# Designing a minibinder for Nocardioides arsenate reductase

The target is arsenate reductase from Nocardioides: MDQSASGDAPGTGLAWADVEACTLPTADRPLRVAEFDDLFTTSLRSIDQPSDTYAHLVLTGDIELAHRARRLVEAEMACCSFFTFTISEPQPGNVSLDIDVLPAHAGVLTGLLDHARAVLAAAS

The starting binder is: MVLEEIEKTLEDLEIIERIMKKNFEYHLERIEEIAEASDVLSEEEREREIEEIIKLMIKKYRYNKREFEKKLRELEELLEELEQ

Modelled complex:
Amino acid sequence: MDQSASGDAPGTGLAWADVEACTLPTADRPLRVAEFDDLFTTSLRSIDQPSDTYAHLVLTGDIELAHRARRLVEAEMACCSFFTFTISEPQPGNVSLDIDVLPAHAGVLTGLLDHARAVLAAAS
Amino acid sequence: MVLEEIEKTLEDLEIIERIMKKNFEYHLERIEEIAEASDVLSEEEREREIEEIIKLMIKKYRYNKREFEKKLRELEELLEELEQ
Repeated sequence: MDQSASGDAPGTGLAWADVEACTLPTADRPLRVAEFDDLFTTSLRSIDQPSDTYAHLVLTGDIELAHRARRLVEAEMACCSFFTFTISEPQPGNVSLDIDVLPAHAGVLTGLLDHARAVLAAAS
Repeated sequence: MVLEEIEKTLEDLEIIERIMKKNFEYHLERIEEIAEASDVLSEEEREREIEEIIKLMIKKYRYNKREFEKKLRELEELLEELEQ
């Protein structure tokens, strides 16, 4: 029963960073943000967002990258119902990450991608 | 107007259905990969990971299905308005 879905406001980054629908204890939320920051800082190479409900990210790194990315996104999906992540590894160390959200949660995707873009811009 | 709202609602339904299909296909592929990873993971580790993935797949499916049904009800309401 996903009671908080009806309360989400579109177009805000607060839902991702301050997710009320997320079952992760409050003390663990900063850790998850830091883990995404670490992944993006070390590995994120590009962001393509064809719509407000779908984005495609390319990551590169070592041969353990796909495993680390999968653990992180699966933990996020288990905590929060906003994102559907799909990961493929066309080559070792080259990871494609697709991010989908329901239309009602387009603002949550915007928030995540604003964060990812900021990290990407700072890393260049 | 009502027709524009109907078109948007149909687009949303397509998006949700695509997400539900992606959710199932991704988790099925992950289950198969883990089941075949006997040289990296113990049998007990594989069983636990598969159980967790199945739980996640079901949770996401149920949530997306509920959202799909909400959109269907919105479409039904719009059809009633169109019949006015």

Every structure and outcome here is computed, not measured.

## Around target Asp100 and Pro103

Problem 1. In the parent (the best design so far), binder Lys22 forms a salt bridge with target Asp100, and binder Glu33 grazes target Arg70. Would substituting lysine 22 to glutamine and glutamate 33 to lysine strengthen the predicted grip?

Solution. No, predicted binding stays roughly where it was, and the parent stands. The binder shifts: its Gln22 rests on target Thr84, and its Lys33 has no steady partner. Binder Arg18 now pairs with target Asp100, perhaps compensating for the lost bridge.

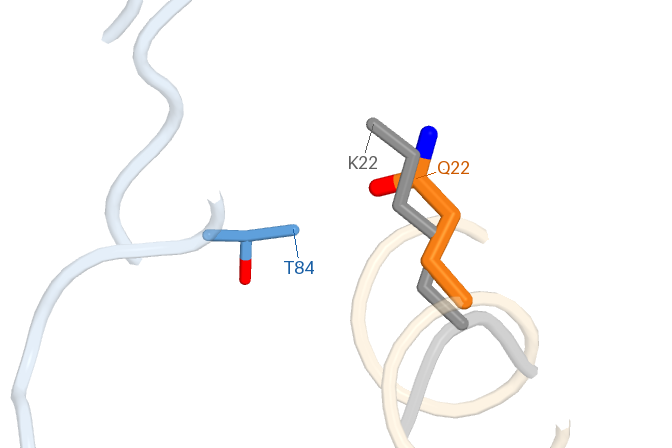
Lysine 22 to glutamine near target Thr84, with the old binder overlaid on the new pose (old side chain gray, new orange, target blue). Throughout, dashed lines are the polar contacts of just the one model drawn; the text follows the consensus of the predictions, so the two can differ.

Problem 2. Binder Ile16 lies against target Leu102 and Pro103. Is isoleucine 16 to arginine an upgrade?

Solution. No, a large predicted downgrade. Arg16 keeps only target Leu102, the pose moves, and hydrogen bonds to target Ser81 and His105 disappear. This nonpolar patch probably suits a compact hydrophobic side chain better than a long, charged one.

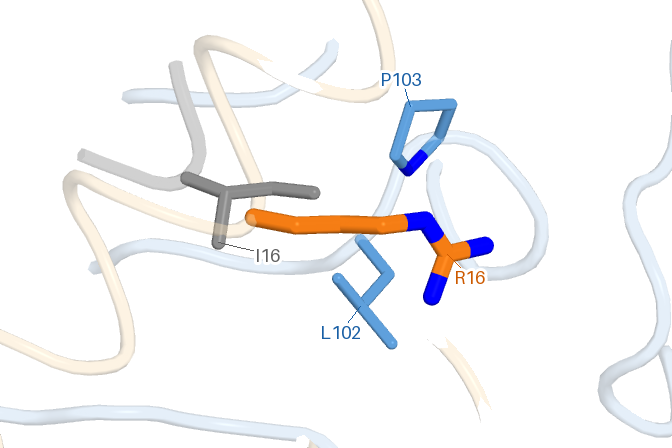
Isoleucine 16 to arginine beside target Leu102 and Pro103.

Problem 3. Binder Lys22 pairs with target Asp100, while binder Leu56 touches target Glu74, Met77 and Ala78. Are lysine 22 to asparagine and leucine 56 to methionine expected to enhance or reduce affinity?

Solution. They are expected to reduce it sharply. No reliable binding arrangement emerges, so there are no contacts to interpret, and neither substitution can be blamed alone.

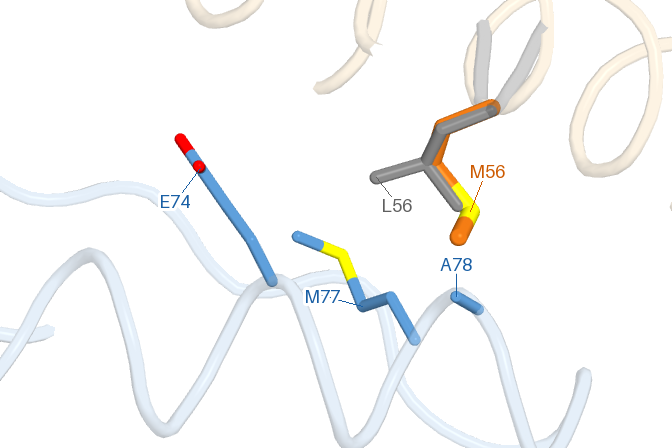
Leucine 56 to methionine, overlaid on the parent's pose, near target Glu74, Met77 and Ala78.

## The target's Ser81 loop and Glu74 helix

Problem 4. Binder Lys60 hydrogen-bonds to the backbone of target Ser81 and Phe83. Which way does predicted affinity move with lysine 60 to arginine?

Solution. Essentially nowhere. Arg60 keeps both bonds and adds one to target Thr84. Either side chain can donate hydrogen bonds to backbone carbonyls, which may explain the tie.

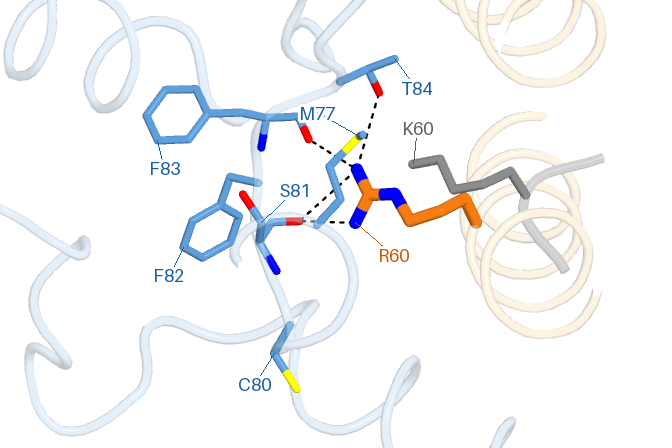
Lysine 60 to arginine beside target Ser81, Phe83 and Thr84.

Problem 5. Binder Arg30 forms a salt bridge with target Glu74 but also lies against the positive target Arg70. Would arginine 30 to tyrosine tighten the modelled grip?

Solution. No, modelled binding is about the same. Tyr30 contacts both residues, and losing an attraction together with a repulsion may roughly balance out.

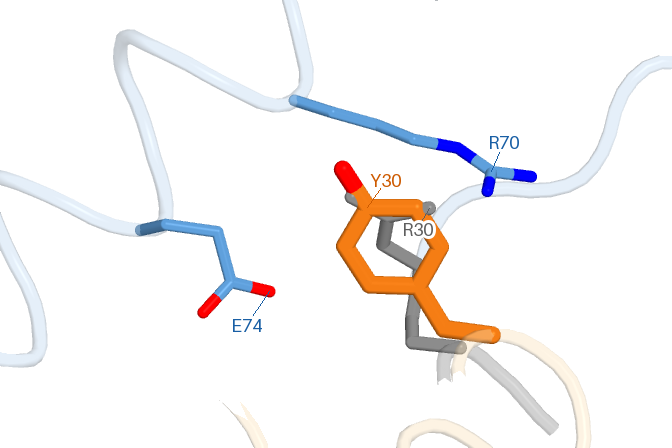
Arginine 30 to tyrosine beside target Arg70 and Glu74.

## Along the binder's first helix

Problem 6. Binder Ile15 touches target Pro103, and binder Glu36 has no lasting contact. Is isoleucine 15 to leucine, with glutamate 36 to serine, an upgrade?

Solution. No, more of a predicted sidegrade. In a shifted pose, Leu15 reaches target Thr53 as well as Pro103, while Ser36 remains free. Exchanging similar hydrophobic side chains plausibly changes little.

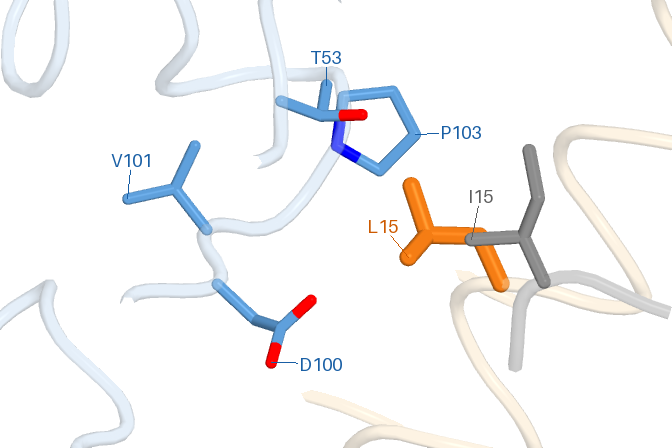
Isoleucine 15 to leucine near target Thr53 and Pro103.

Problem 7. Binder Ile19 nestles against target Thr84, Asp100, Val101 and Leu102; binder His27 brushes target Met77. Are isoleucine 19 to glutamine and histidine 27 to phenylalanine expected to enhance or reduce affinity?

Solution. They are expected to do neither. Gln19 touches target Asp100 and hydrogen-bonds to the target's Val101 backbone, while Phe27 settles on target Met77. These gains may offset the lost packing.

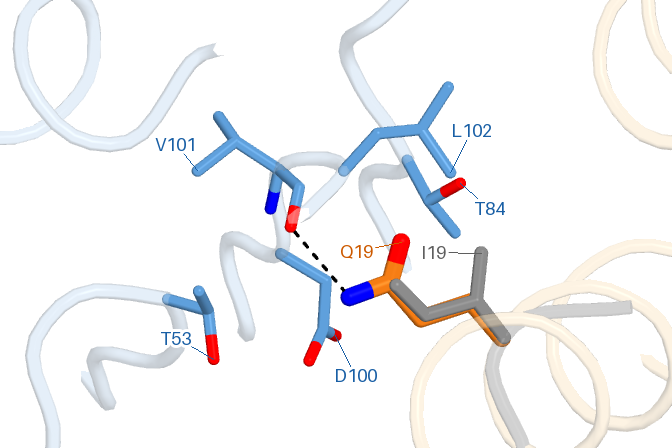
Isoleucine 19 to glutamine among target Thr84, Asp100, Val101 and Leu102.

Problem 8. Binder Ile19 and Lys22 both contact target Asp100, by packing and charge pairing. Where does predicted affinity go with isoleucine 19 to threonine and lysine 22 to leucine?

Solution. Steeply downward, and the binder cannot be placed with confidence. Shrinking a hydrophobic residue while removing a salt bridge may be too much at once, though this trial cannot separate the effects.

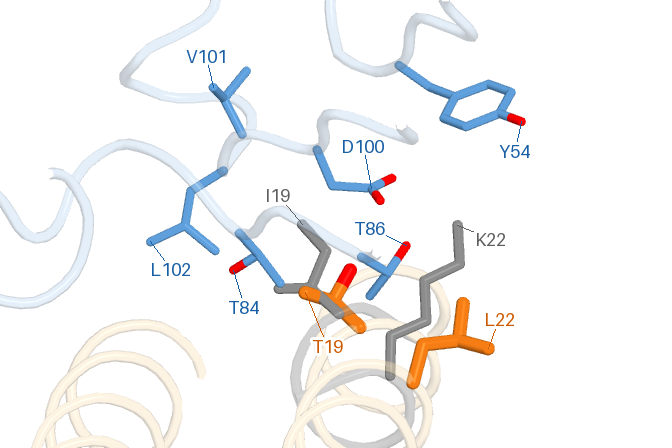
Isoleucine 19 to threonine and lysine 22 to leucine, overlaid on the parent's pose, near target Thr84, Asp100 and Leu102.

## Polar contacts on both binder helices

Problem 9. Binder Tyr63 leans on target Ser81 and Leu102 and hydrogen-bonds to target His105. Would tyrosine 63 to glutamate strengthen the predicted grip?

Solution. Yes, predicted binding strengthens, and this variant becomes the parent. Glu63 itself has no steady contact, but the binder shifts: its Ile15 meets target Thr53, its Arg18 pairs with target Asp100, and its Asn23 hydrogen-bonds to target Thr84. Removing the ring may permit better seating, although similar shifts bring no gain in trials 1 and 6.

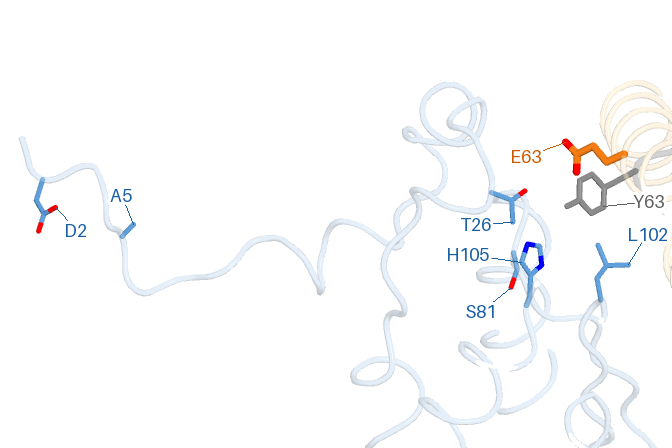
Tyrosine 63 to glutamate with target Ser81, Leu102 and His105.

Problem 10. Binder Arg30 now only grazes target Glu74. Is arginine 30 to aspartate an upgrade?

Solution. No, a severe predicted downgrade. Asp30 puts a negative charge near target Glu74, and binder Asn23 loses its bond to target Thr84. Repulsion probably contributes.

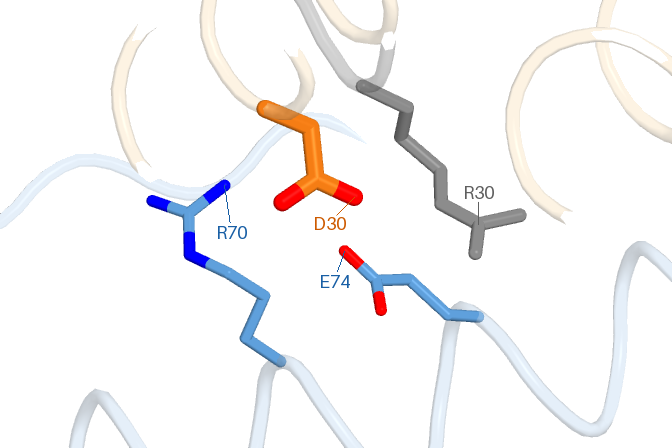
Arginine 30 to aspartate near target Arg70 and Glu74.

Problem 11. Binder Lys22 still forms its salt bridge with target Asp100. Is lysine 22 to arginine expected to enhance or reduce affinity?

Solution. It is expected to reduce it greatly. Arg22 leaves target Asp100 for Thr84 and Thr86, hydrogen-bonding to the latter, and binder Ile15 loses target Pro103. Since trial 1 tolerates losing this bridge, arginine's bulk may also matter.

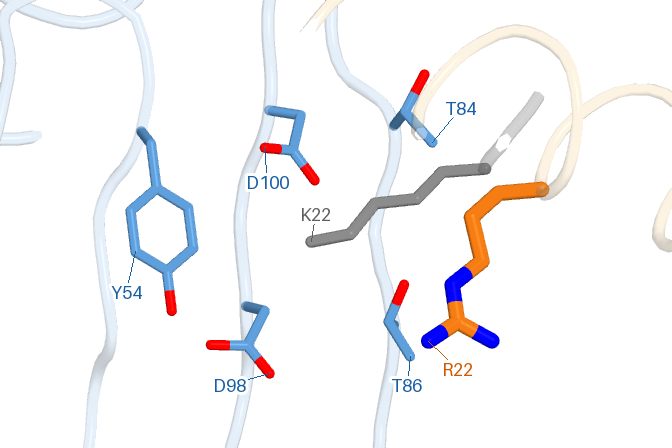
Lysine 22 to arginine near target Thr84, Thr86 and Asp100.

Problem 12. Binder Lys59 rests against target Cys80. Which way does computed affinity move with lysine 59 to isoleucine?

Solution. It stays about level. Ile59 only skims target Cys80, suggesting that this contact contributes little.

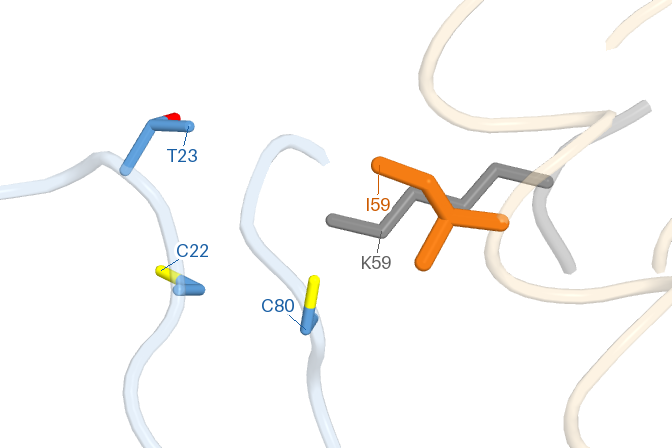
Lysine 59 to isoleucine near target Cys22, Thr23 and Cys80.

Problem 13. Binder Arg30 brushes target Glu74, and binder Lys60 bonds to the target's Ser81 backbone. Would arginine 30 to histidine with lysine 60 to arginine strengthen the modelled grip?

Solution. No, the modelled grip weakens sharply. His30 still brushes target Glu74, while Arg60 keeps its bond and adds others to target Phe83 and Thr84. The contacts do not explain the loss.

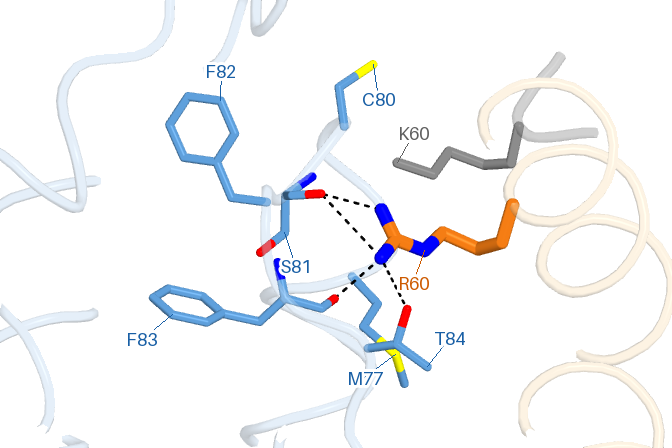
Lysine 60 to arginine with target Ser81, Phe83 and Thr84.

## From target Pro103 across to Met77

Problem 14. Binder Ile15 touches target Thr53 and Pro103, while binder Arg30 scarcely reaches target Glu74. Is isoleucine 15 to threonine, with arginine 30 to glutamine, an upgrade?

Solution. Yes, a predicted upgrade, and both substitutions enter the parent. Thr15, branched like isoleucine, keeps both contacts. Gln30 has no steady partner, and binder Tyr26 gains packing against target Glu74. That packing may help, but neither substitution can take sole credit.

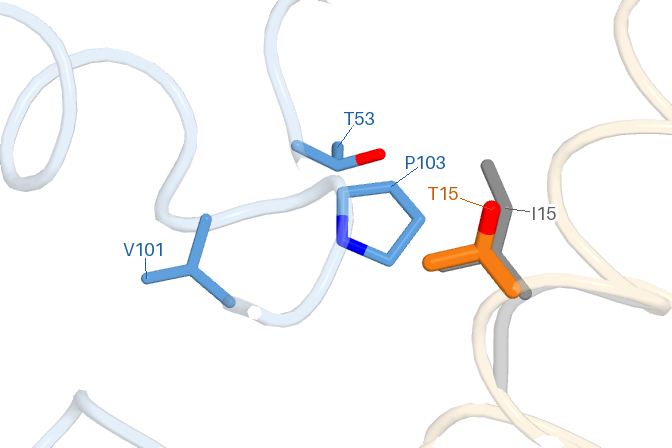
Isoleucine 15 to threonine beside target Thr53, Val101 and Pro103.

Problem 15. Binder Gln30 has no stable contact, and binder Lys60 bonds to the target's Ser81 backbone. Are glutamine 30 to aspartate and lysine 60 to valine expected to enhance or reduce affinity?

Solution. A large reduction is expected. Neither new residue engages the target steadily. Valine's side chain cannot supply the hydrogen bond, and trial 10 suggests that aspartate also carries a cost.

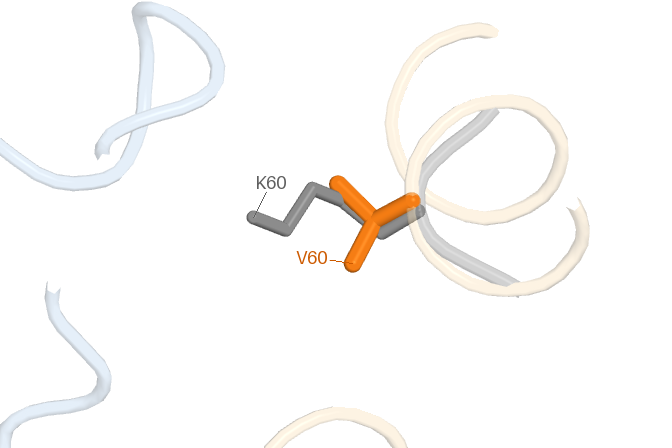
Lysine 60 to valine, with the old binder overlaid on the new pose and no target residue close enough to draw.

Problem 16. Binder Met57 makes no lasting target contact. Where does predicted affinity go with methionine 57 to arginine?

Solution. It stays put. Arg57 is also unengaged, probably explaining the tolerance, although binder Glu63 picks up contacts with target Leu102 and His105.

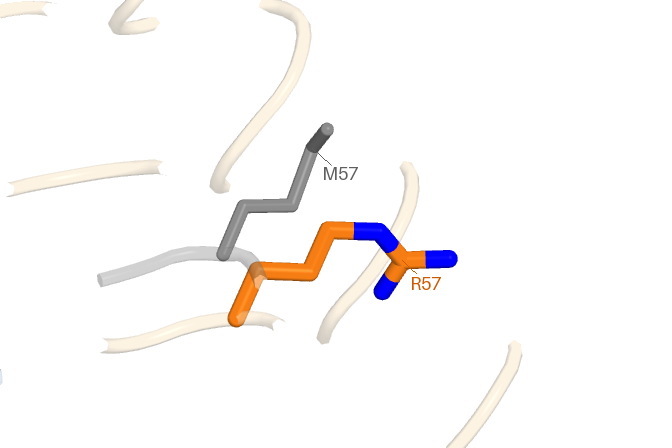
Methionine 57 to arginine, with no target residue near enough to show.

Problem 17. Binder Tyr26 lies against target Glu74 and Met77, and binder Lys60 bonds to the target's Ser81 backbone. Would tyrosine 26 to glutamine with lysine 60 to valine strengthen the predicted grip?

Solution. No, the predicted grip weakens. Gln26 trades the ring's packing for a hydrogen bond to the target's Phe85 backbone, and Val60 loses steady contact. Either loss could be responsible.

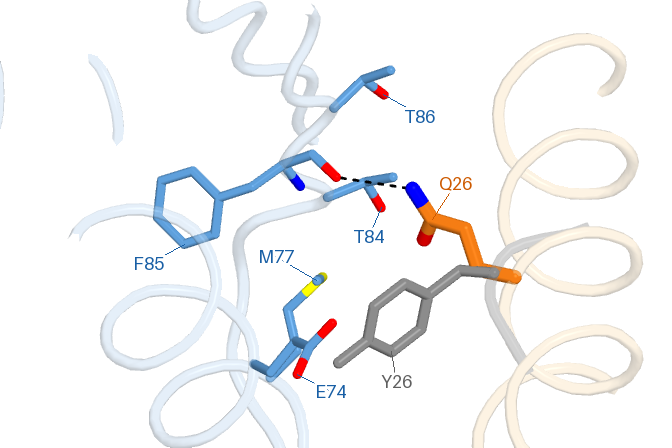
Tyrosine 26 to glutamine near target Glu74, Met77 and Phe85.

## The whole interface

The best design carries tyrosine 63 to glutamate, isoleucine 15 to threonine and arginine 30 to glutamine. It is predicted to bind better than the start, with a confidently modelled interface.

Its sequence is: MVLEEIEKTLEDLETIERIMKKNFEYHLEQIEEIAEASDVLSEEEREREIEEIIKLMIKKYRENKREFEKKLRELEELLEELEQ

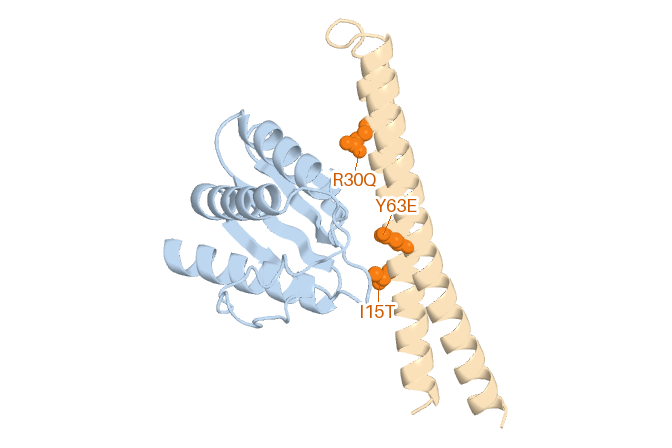
The final complex, with the target pale blue, the binder pale orange and the substituted side chains as orange spheres.

The predictions favor compact side chains against the target's Val101–Pro103 loop: threonine, isoleucine or leucine at binder position 15, and isoleucine at 16 and 19, though Gln19 is tolerated alongside Phe27. They favor positive charge at target Asp100, supplied by binder Arg18 and Lys22. The best model also has hydrogen-bonding groups at binder positions 23 and 60, for target Thr84 and the Ser81 backbone, and an aromatic ring at 26 against target Glu74 and Met77. Glutamate is preferred to tyrosine at binder position 63, and neutral glutamine suits 30.

In the binder, the predictions disfavor arginine at 16 or 22 and aspartate at 30. Valine at 60, histidine at 30, and asparagine or leucine at 22 also warrant caution, though each is tested only alongside another substitution.